A helical minibinder for flagellar FliJ

A tryptophan juts from the first helix of the flagellar protein FliJ from Rhodospirillales, a broad aromatic ring among leucines, lysines and arginines. An 89-residue minibinder is modelled against this stretch, touching it mainly through its own first and fourth helices. Every structure and every change in binding described here is a prediction, with no measurement behind it.

Target sequence: MSAKGLKTLIRLSKWNVDEKQRVLVALQGREDQILAAIQQAEQSLIHEQQVAAQDAAGVGFAYAAFANAWLARREQLMQMLEQVRQEINRARDELAEAFNQLKTYEITQKERERRAQAEMDKKEQAFLDEVGLNIHRRKDKEEG

Starting binder: PPLTIEESRELIEELIDEASRIVDEYEETGDPKYVIRAARVLRRAVRVLEESGDEEAISSQPGQRLVAAAALASELADGVRRAEAEAAQ

A model of the two together, with the target as the first chain:
């Protein structure tokens, strides 16, 4: 349950961040598709308005049928856009939570590594001090 | 007969090592089956910890991290299973 457990948790947390980011990117692609569909619908309305304005025979009944269908389609697209934007907001929150969790674990690991290095430095210094004492003891015996 | 506390600690360390190797395989291959395998191994480690009776280890930071790792791996594994079920439709 030691340092290896924390390293595994960090690796799993990185996978979770990657998965949440992949989900967010996919939702943003869906938003872009819906926005493009709305733009195409708006261009179609402009075109039909121009056609209706040039029609001296007065087939305004055909334009009215087009406009009613256009309004229904636009409302559907706007509802889809709102839904995907709500999904995007949730996905952003989940990504932020995953990232914060990962950072907490990485900070903990960094502190464990710092502490372990400090303990190794203390052991190295104690060993070097002992070597110096042994050299001094040998010198005393040889002179005594 | 049930494991001693020391035997449980040794088995948990072995299971964490196995999970680490499975994570290595996932990183090398990209095969999602390794996510499911890692979750299974980590859940087994949690069961060993909980059945050990070592209340100090269960409440410790390392024990809590093991539980968190198993929970996270299980969540990722659930995502893999859902993606595979959708692809099969």
């Amino acid at each position: 349950m030691s340092a290896k457990g924390l390293k595994t948790l960090i690796r799993l947390s990185k996978w979770n961040v990657d998965e949440k980011q992949r989900v967010l990117v996919a939702l943003q692609g869906r938003e872009d598709q819906i926005l493009a569909a709305i733009q195409q619908a708006e261009q179609s309305l402009i075109h039909e308005q121009q056609v209706a304005a040039q029609d001296a025979a007065g087939v305004g009944f055909a334009y009215a049928a087009f406009a009613n269908a256009w309004l229904a389609r636009r409302e559907q697209l706007m509802q889809m856009l709102e839904q995907v934007r709500q999904e995007i907001n949730r996905a952003r929150d989940e990504l932020a939570e995953a990232f914060n969790q990962l950072k907490t674990y990485e900070i903990t690991q960094k502190e464990r590594e710092r502490r372990a290095q400090a303990e190794m430095d203390k052991k190295e210094q104690a060993f070097l001090d002992e070597v110096g004492l042994n050299i001094h003891r040998r010198k005393d015996k040889e002179e005594g | 007969p049930p494991l001693t506390i020391e035997e449980s600690r040794e088995l948990i360390e072995e299971l964490i090592d196995e999970a680490s190797r499975i994570v290595d395989e996932y990183e090398e291959t990209g095969d999602p089956k390794y996510v499911i395998r890692a979750a299974r191994v980590l859940r087994r480690a949690v069961r060993v910890l909980e059945e050990s009776g070592d209340e100090e280890a269960i409440s410790s930071q390392p024990g809590q991290r093991l539980v968190a790792a198993a929970a996270l791996a299980s969540e990722l594994a659930d995502g893999v299973r859902r993606a595979e079920a959708e692809a099969a439709q």

Each step makes one or two swaps in the binder and is compared with the current lead, the best design up to that point.

The first step changes tyrosine 26 to leucine, and the design ranks far better. Both side chains rest against the target's Trp15, while nearby the binder's Val23 shifts from that ring to the target's Leu12. The smaller leucine may fit more comfortably beside the tryptophan, although the contacts hardly account for so large a gain. Leu26 is carried forward.

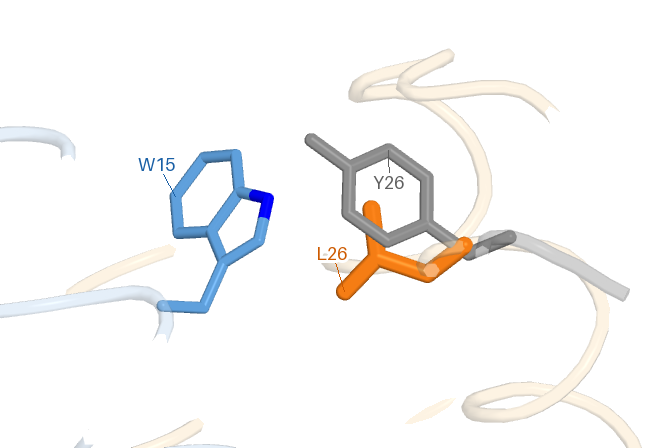
Tyrosine 26 to leucine beside the target's Trp15, with the old side chain in gray, the new one in orange and target residues in blue. Here and below, any dashes link polar atoms that lie close in one sampled model; a bond that most other predictions lack is treated as absent in the text.

Isoleucine 16 to glutamate, together with alanine 68 to arginine, leaves the ranking about the same. Ile16 lies against the target's Met1 and Lys4, whereas glutamate keeps only Met1. Arg68 touches the target's Leu9 as alanine does, presumably through the hydrocarbon part of its side chain. Neither new charge finds a salt bridge, and the current lead stands.

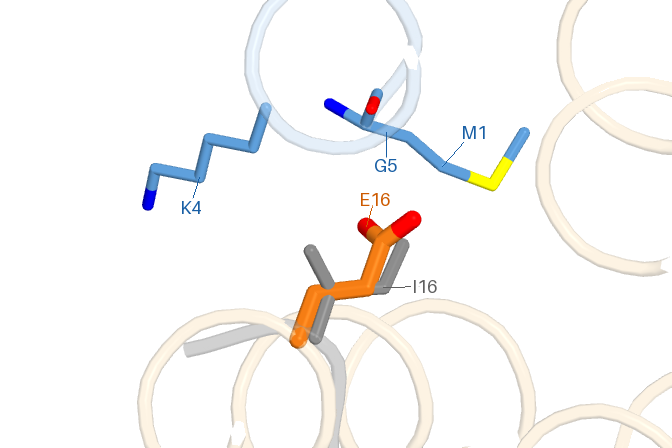
Isoleucine 16 to glutamate, with the target's Met1, Lys4 and Gly5.

With glutamine 61 to glutamate, the design ranks about level with the current lead. Glutamine has no steady partner on the target, while glutamate forms a salt bridge with its Arg112, and the binder's Arg65 no longer sits near that like charge. An exposed ion pair may barely repay the cost of shedding water. The swap is not adopted at this step.

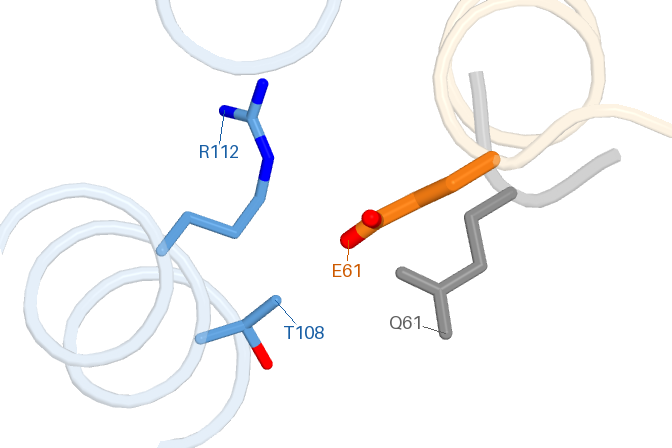
Glutamine 61 to glutamate, with the target's Thr108 and Arg112.

Alanine 69 to isoleucine and leucine 76 to lysine come next, and the pair ranks far worse. In the current lead, Ala69 sits against the target's Leu9, and Leu76 against its Trp15 and Asn16. The variant cannot be placed reliably on the target, so its contacts are unknown. Crowding at position 69 or a charge in the hydrophobic contact at 76 could each be responsible, and both swaps are dropped.

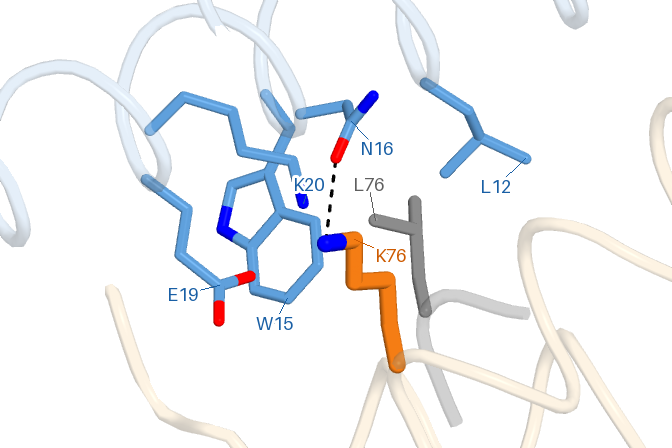
Leucine 76 to lysine, with target residues including Leu12, Trp15 and Asn16.

Changing serine 20 to asparagine and leucine 42 to isoleucine makes little difference to the ranking. Asparagine keeps serine's hydrogen bonding to the target's Arg11 and extends it to Thr8, while residue 42 only grazes the target in either form. Elsewhere, the binder's Val23 and Leu72 lose touch with the target's Leu12 and Asn16, respectively, which may offset the polar gain. Neither swap is kept.

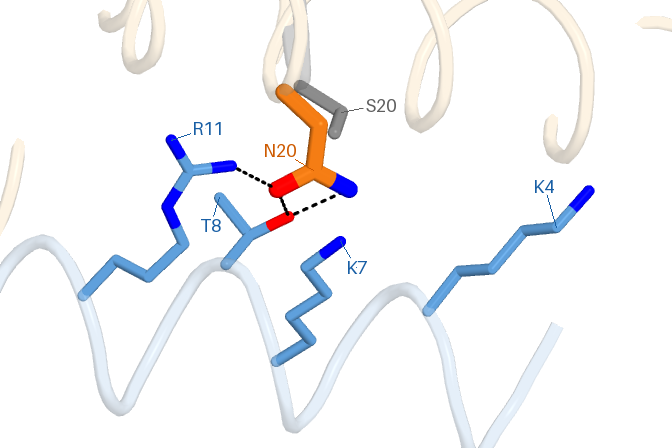
Serine 20 to asparagine, with the target's Lys4, Lys7, Thr8 and Arg11.

When isoleucine 16 to leucine accompanies glutamine 61 to glutamate, the design ranks better. Leu16 stays against the target's Lys4 but leaves Met1, and Glu61 here only brushes the target's Thr108, Arg112 and Arg115. The binder's Glu13 gains a hydrogen bond to the target's Ser2, and its Leu42 settles on the target's Thr8. Since Glu61 alone makes no real difference, the leucine seems to matter, by itself or in combination, perhaps by letting its neighbors seat differently. Both swaps enter the current lead.

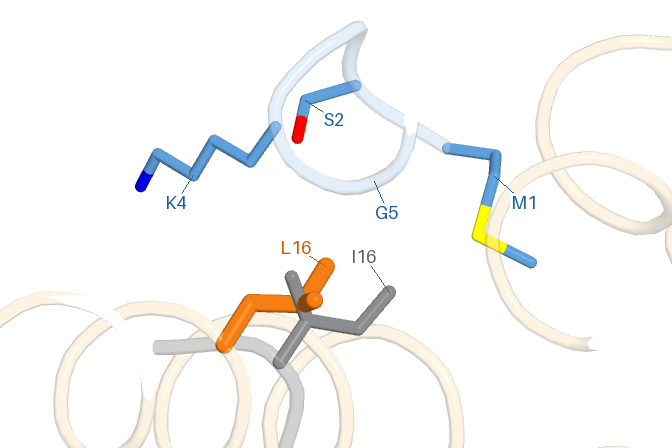
Isoleucine 16 to leucine, with the target's Met1, Ser2, Lys4 and Gly5.

A step combining aspartate 24 to phenylalanine with glutamate 27 to aspartate ranks worse. Both original acids form salt bridges with the target's Arg11. The shorter Asp27 still reaches it, but phenylalanine makes only glancing contact, and the hydrogen bond from the binder's Ser20 disappears. A bulky ring beside the arginine or a less favorable reach from position 27 may be the cost. The current lead is unchanged.

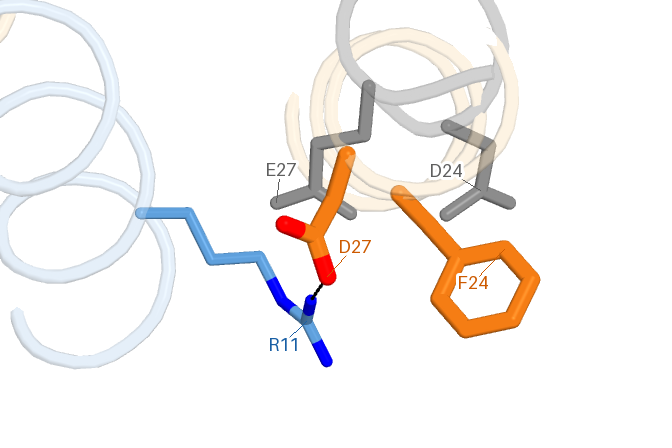
Glutamate 27 to aspartate and aspartate 24 to phenylalanine, around the target's Arg11.

Glutamate 13 to histidine, paired with aspartate 24 to valine, ranks far worse. Glu13 hydrogen-bonds to the side chain and backbone of the target's Ser2 and forms a salt bridge with Lys4, whereas histidine merely leans on Met1. Val24 lies against the target's Arg11 without aspartate's charge pairing. Polar contacts vanish in two places at once, so this step cannot divide the blame, and the variant is set aside.

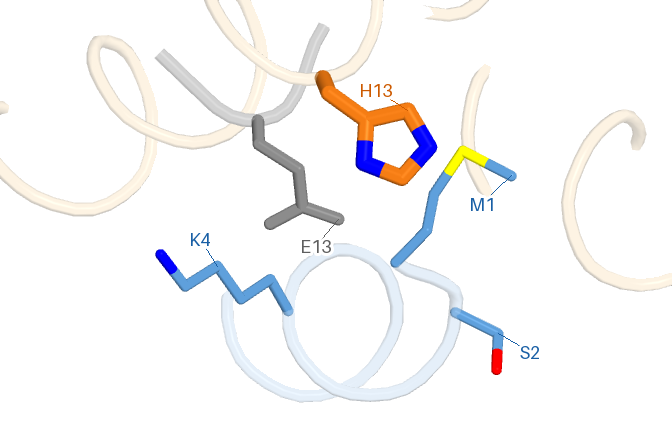
Glutamate 13 to histidine, with the target's Met1, Ser2 and Lys4.

The next swaps, valine 35 to isoleucine and alanine 69 to isoleucine, give a design that ranks far worse and is discarded. Residue 35 still meets the target's Trp15, and Ile69 touches its Gly5 as well as Leu9. However, the binder's Glu13, Leu16 and Leu42 all lose contacts, as though the added bulk wedges the helices apart. Both variants containing Ile69 fare badly, which casts suspicion on it without isolating it.

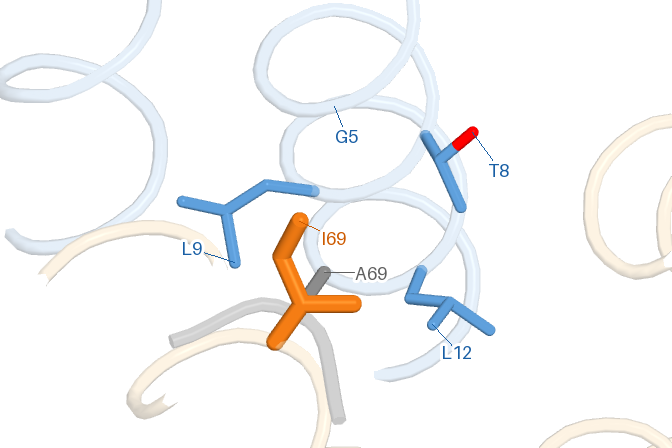
Alanine 69 to isoleucine, with the target's Gly5, Thr8, Leu9 and Leu12.

After glutamate 27 to glutamine and glycine 63 to methionine, the design ranks worse. The salt bridge from position 27 to the target's Arg11 becomes a hydrogen bond from a neutral amide. Gly63 skims the target's Met1, but methionine finds no stable contact, and the binder's Leu49 and Pro62 also part from Met1. Either the lost charge or the disturbed packing could explain the decline, and neither swap is retained.

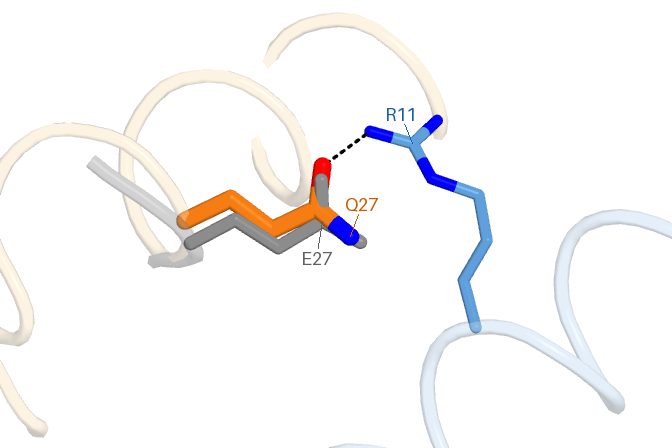
Glutamate 27 to glutamine, beside the target's Arg11.

Serine 20 to glutamate, made alone, ranks about the same as the current lead. Where serine hydrogen-bonds to the target's Arg11, glutamate forms salt bridges with its Lys7 and Arg11 and hydrogen-bonds to Thr8. The richer network brings no advantage, possibly because a long, charged side chain is costly to immobilize and dehydrate. Serine stays.

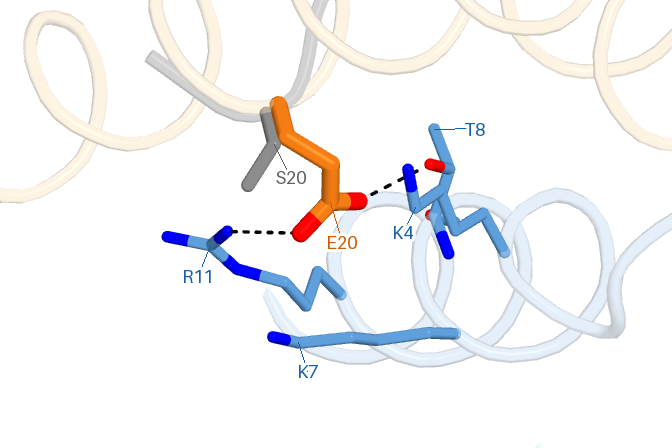
Serine 20 to glutamate, with the target's Lys4, Lys7, Thr8 and Arg11.

The single swap of glutamate 13 to tryptophan ranks far worse. The ring lies against the target's Met1 and Lys4, but the hydrogen bonds to Ser2 and the salt bridge to Lys4 are gone, and the binder's Ile12 and Leu49 come away from the target's Met1. Here the loss belongs to one swap, suggesting that broad aromatic contact cannot replace a well-placed carboxylate at this end of the site. Glu13 remains.

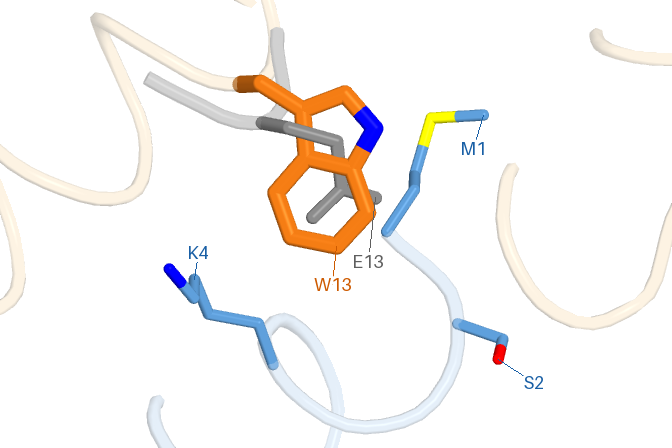
Glutamate 13 to tryptophan, with the target's Met1, Ser2 and Lys4.

Aspartate 17 to glutamate and arginine 65 to leucine leave the ranking essentially unchanged. The longer acid preserves the salt bridge to the target's Lys4, and leucine rests on the target's Leu6 as arginine does. The binder's Glu61 now pairs with the target's Arg112, but its Glu13 gives up a hydrogen bond to the target's Ser2, and its Leu49 leaves the target's Met1. Gains and losses may cancel, and neither swap goes forward.

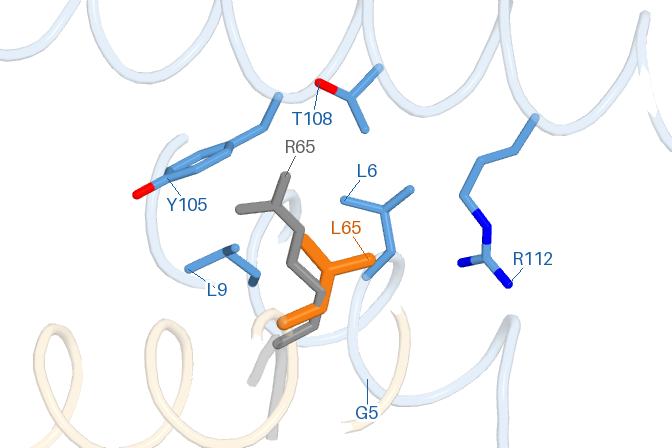
Arginine 65 to leucine, with target residues including Gly5, Leu6, Leu9 and Arg112.

Combining glutamate 13 to tryptophan with valine 35 to isoleucine yields a design that ranks far worse. Trp13 touches the target's Lys4 and again lacks glutamate's polar bonds, while Ile35 meets the target's Trp15 as valine does. Tryptophan alone is enough for a large drop, so little can be concluded about Ile35. The current lead holds.

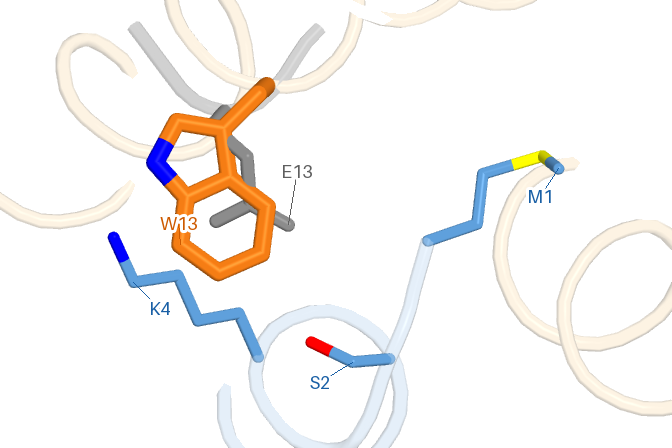
Glutamate 13 to tryptophan, near the target's Met1, Ser2 and Lys4.

With aspartate 24 to valine and arginine 65 to aspartate, the design ranks better. Valine gives up the salt bridge to the target's Arg11 and scarcely reaches that residue, which also loses a hydrogen bond from the binder's Ser20. Asp65 keeps arginine's contact with the target's Leu6, adds Gly5 and forms a salt bridge with the target's Arg112, as the binder's Glu61 now does too. Reversing the charge beside this arginine is the likelier source of the gain, though neither swap is tested alone. Both are carried forward. That Val24 is tolerated here also points to histidine as the main liability in their earlier pairing.

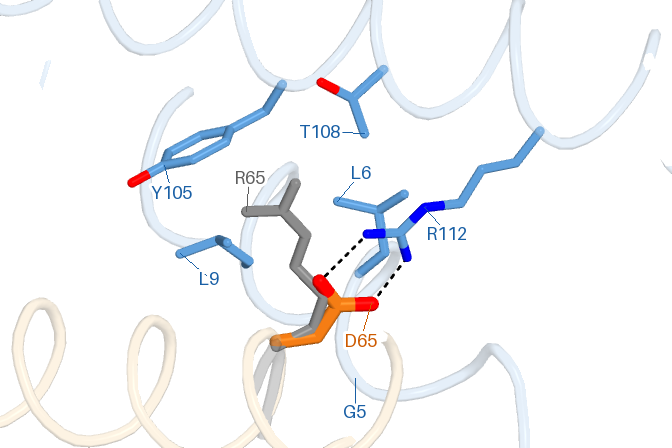
Arginine 65 to aspartate, with target residues including Gly5, Leu6, Leu9 and Arg112.

Leucine 16 to lysine, made with leucine 49 to valine, ranks on a par with the current lead. By now Leu16 only skims the target's Ser2 and Gly5, and Leu49 its Met1, while neither replacement holds a lasting contact. The binder's Ile12 and Pro62 leave the target's Met1, and its Glu13 loses a hydrogen bond to the target's Ser2. The contacts do not explain why these losses cost so little. Neither swap is kept.

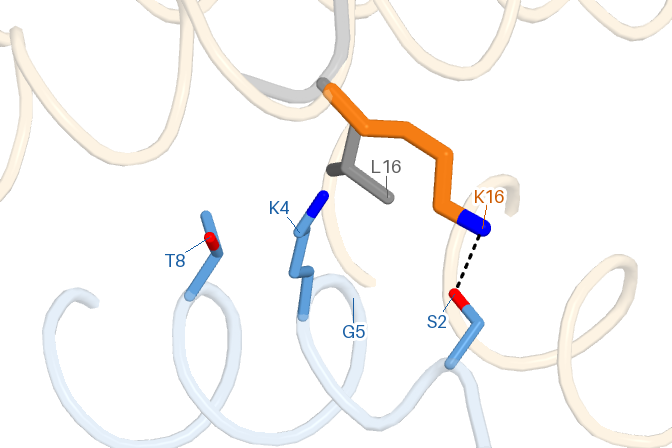
Leucine 16 to lysine, with the target's Ser2, Lys4, Gly5 and Thr8.

The best design overall carries isoleucine 16 to leucine, aspartate 24 to valine, tyrosine 26 to leucine, glutamine 61 to glutamate and arginine 65 to aspartate. It ranks far better than the starting binder, and its interface is predicted with confidence.

Final binder: PPLTIEESRELIEELLDEASRIVVELEETGDPKYVIRAARVLRRAVRVLEESGDEEAISSEPGQDLVAAAALASELADGVRRAEAEAAQ

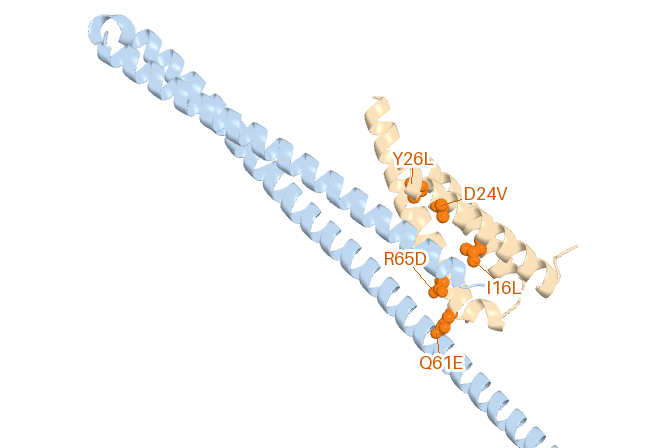
The whole final complex, with the target in pale blue, the binder in pale orange and the side chains that differ from the start as orange spheres.

Against this target, the predictions favor a compact hydrophobic face bordered by acids. The binder's Leu26, Val35 and Leu76 gather around the target's Trp15, and leucine in place of tyrosine at 26 is the one large gain traced to a single swap. The binder's Val23, Ala68, Ala69 and Leu72 continue that face along the target's Leu9 and Leu12. Keeping position 69 small and 76 hydrophobic looks prudent, as does leaving valine at 35, although the evidence for each comes from paired swaps.

Around that face, the favored acids are the binder's Glu13 and Asp17 by the target's Ser2 and Lys4, Glu27 by the target's Arg11, and Glu61 with Asp65 by the target's Arg112. Position 20 accepts serine, asparagine or glutamate, and position 24 can do without its charge, so an extra salt bridge does not guarantee stronger predicted binding. The clearest thing to avoid is an aromatic ring in place of Glu13. With less certainty, the predictions also discourage shortening or neutralizing Glu27 and putting bulky side chains at positions 24 and 63.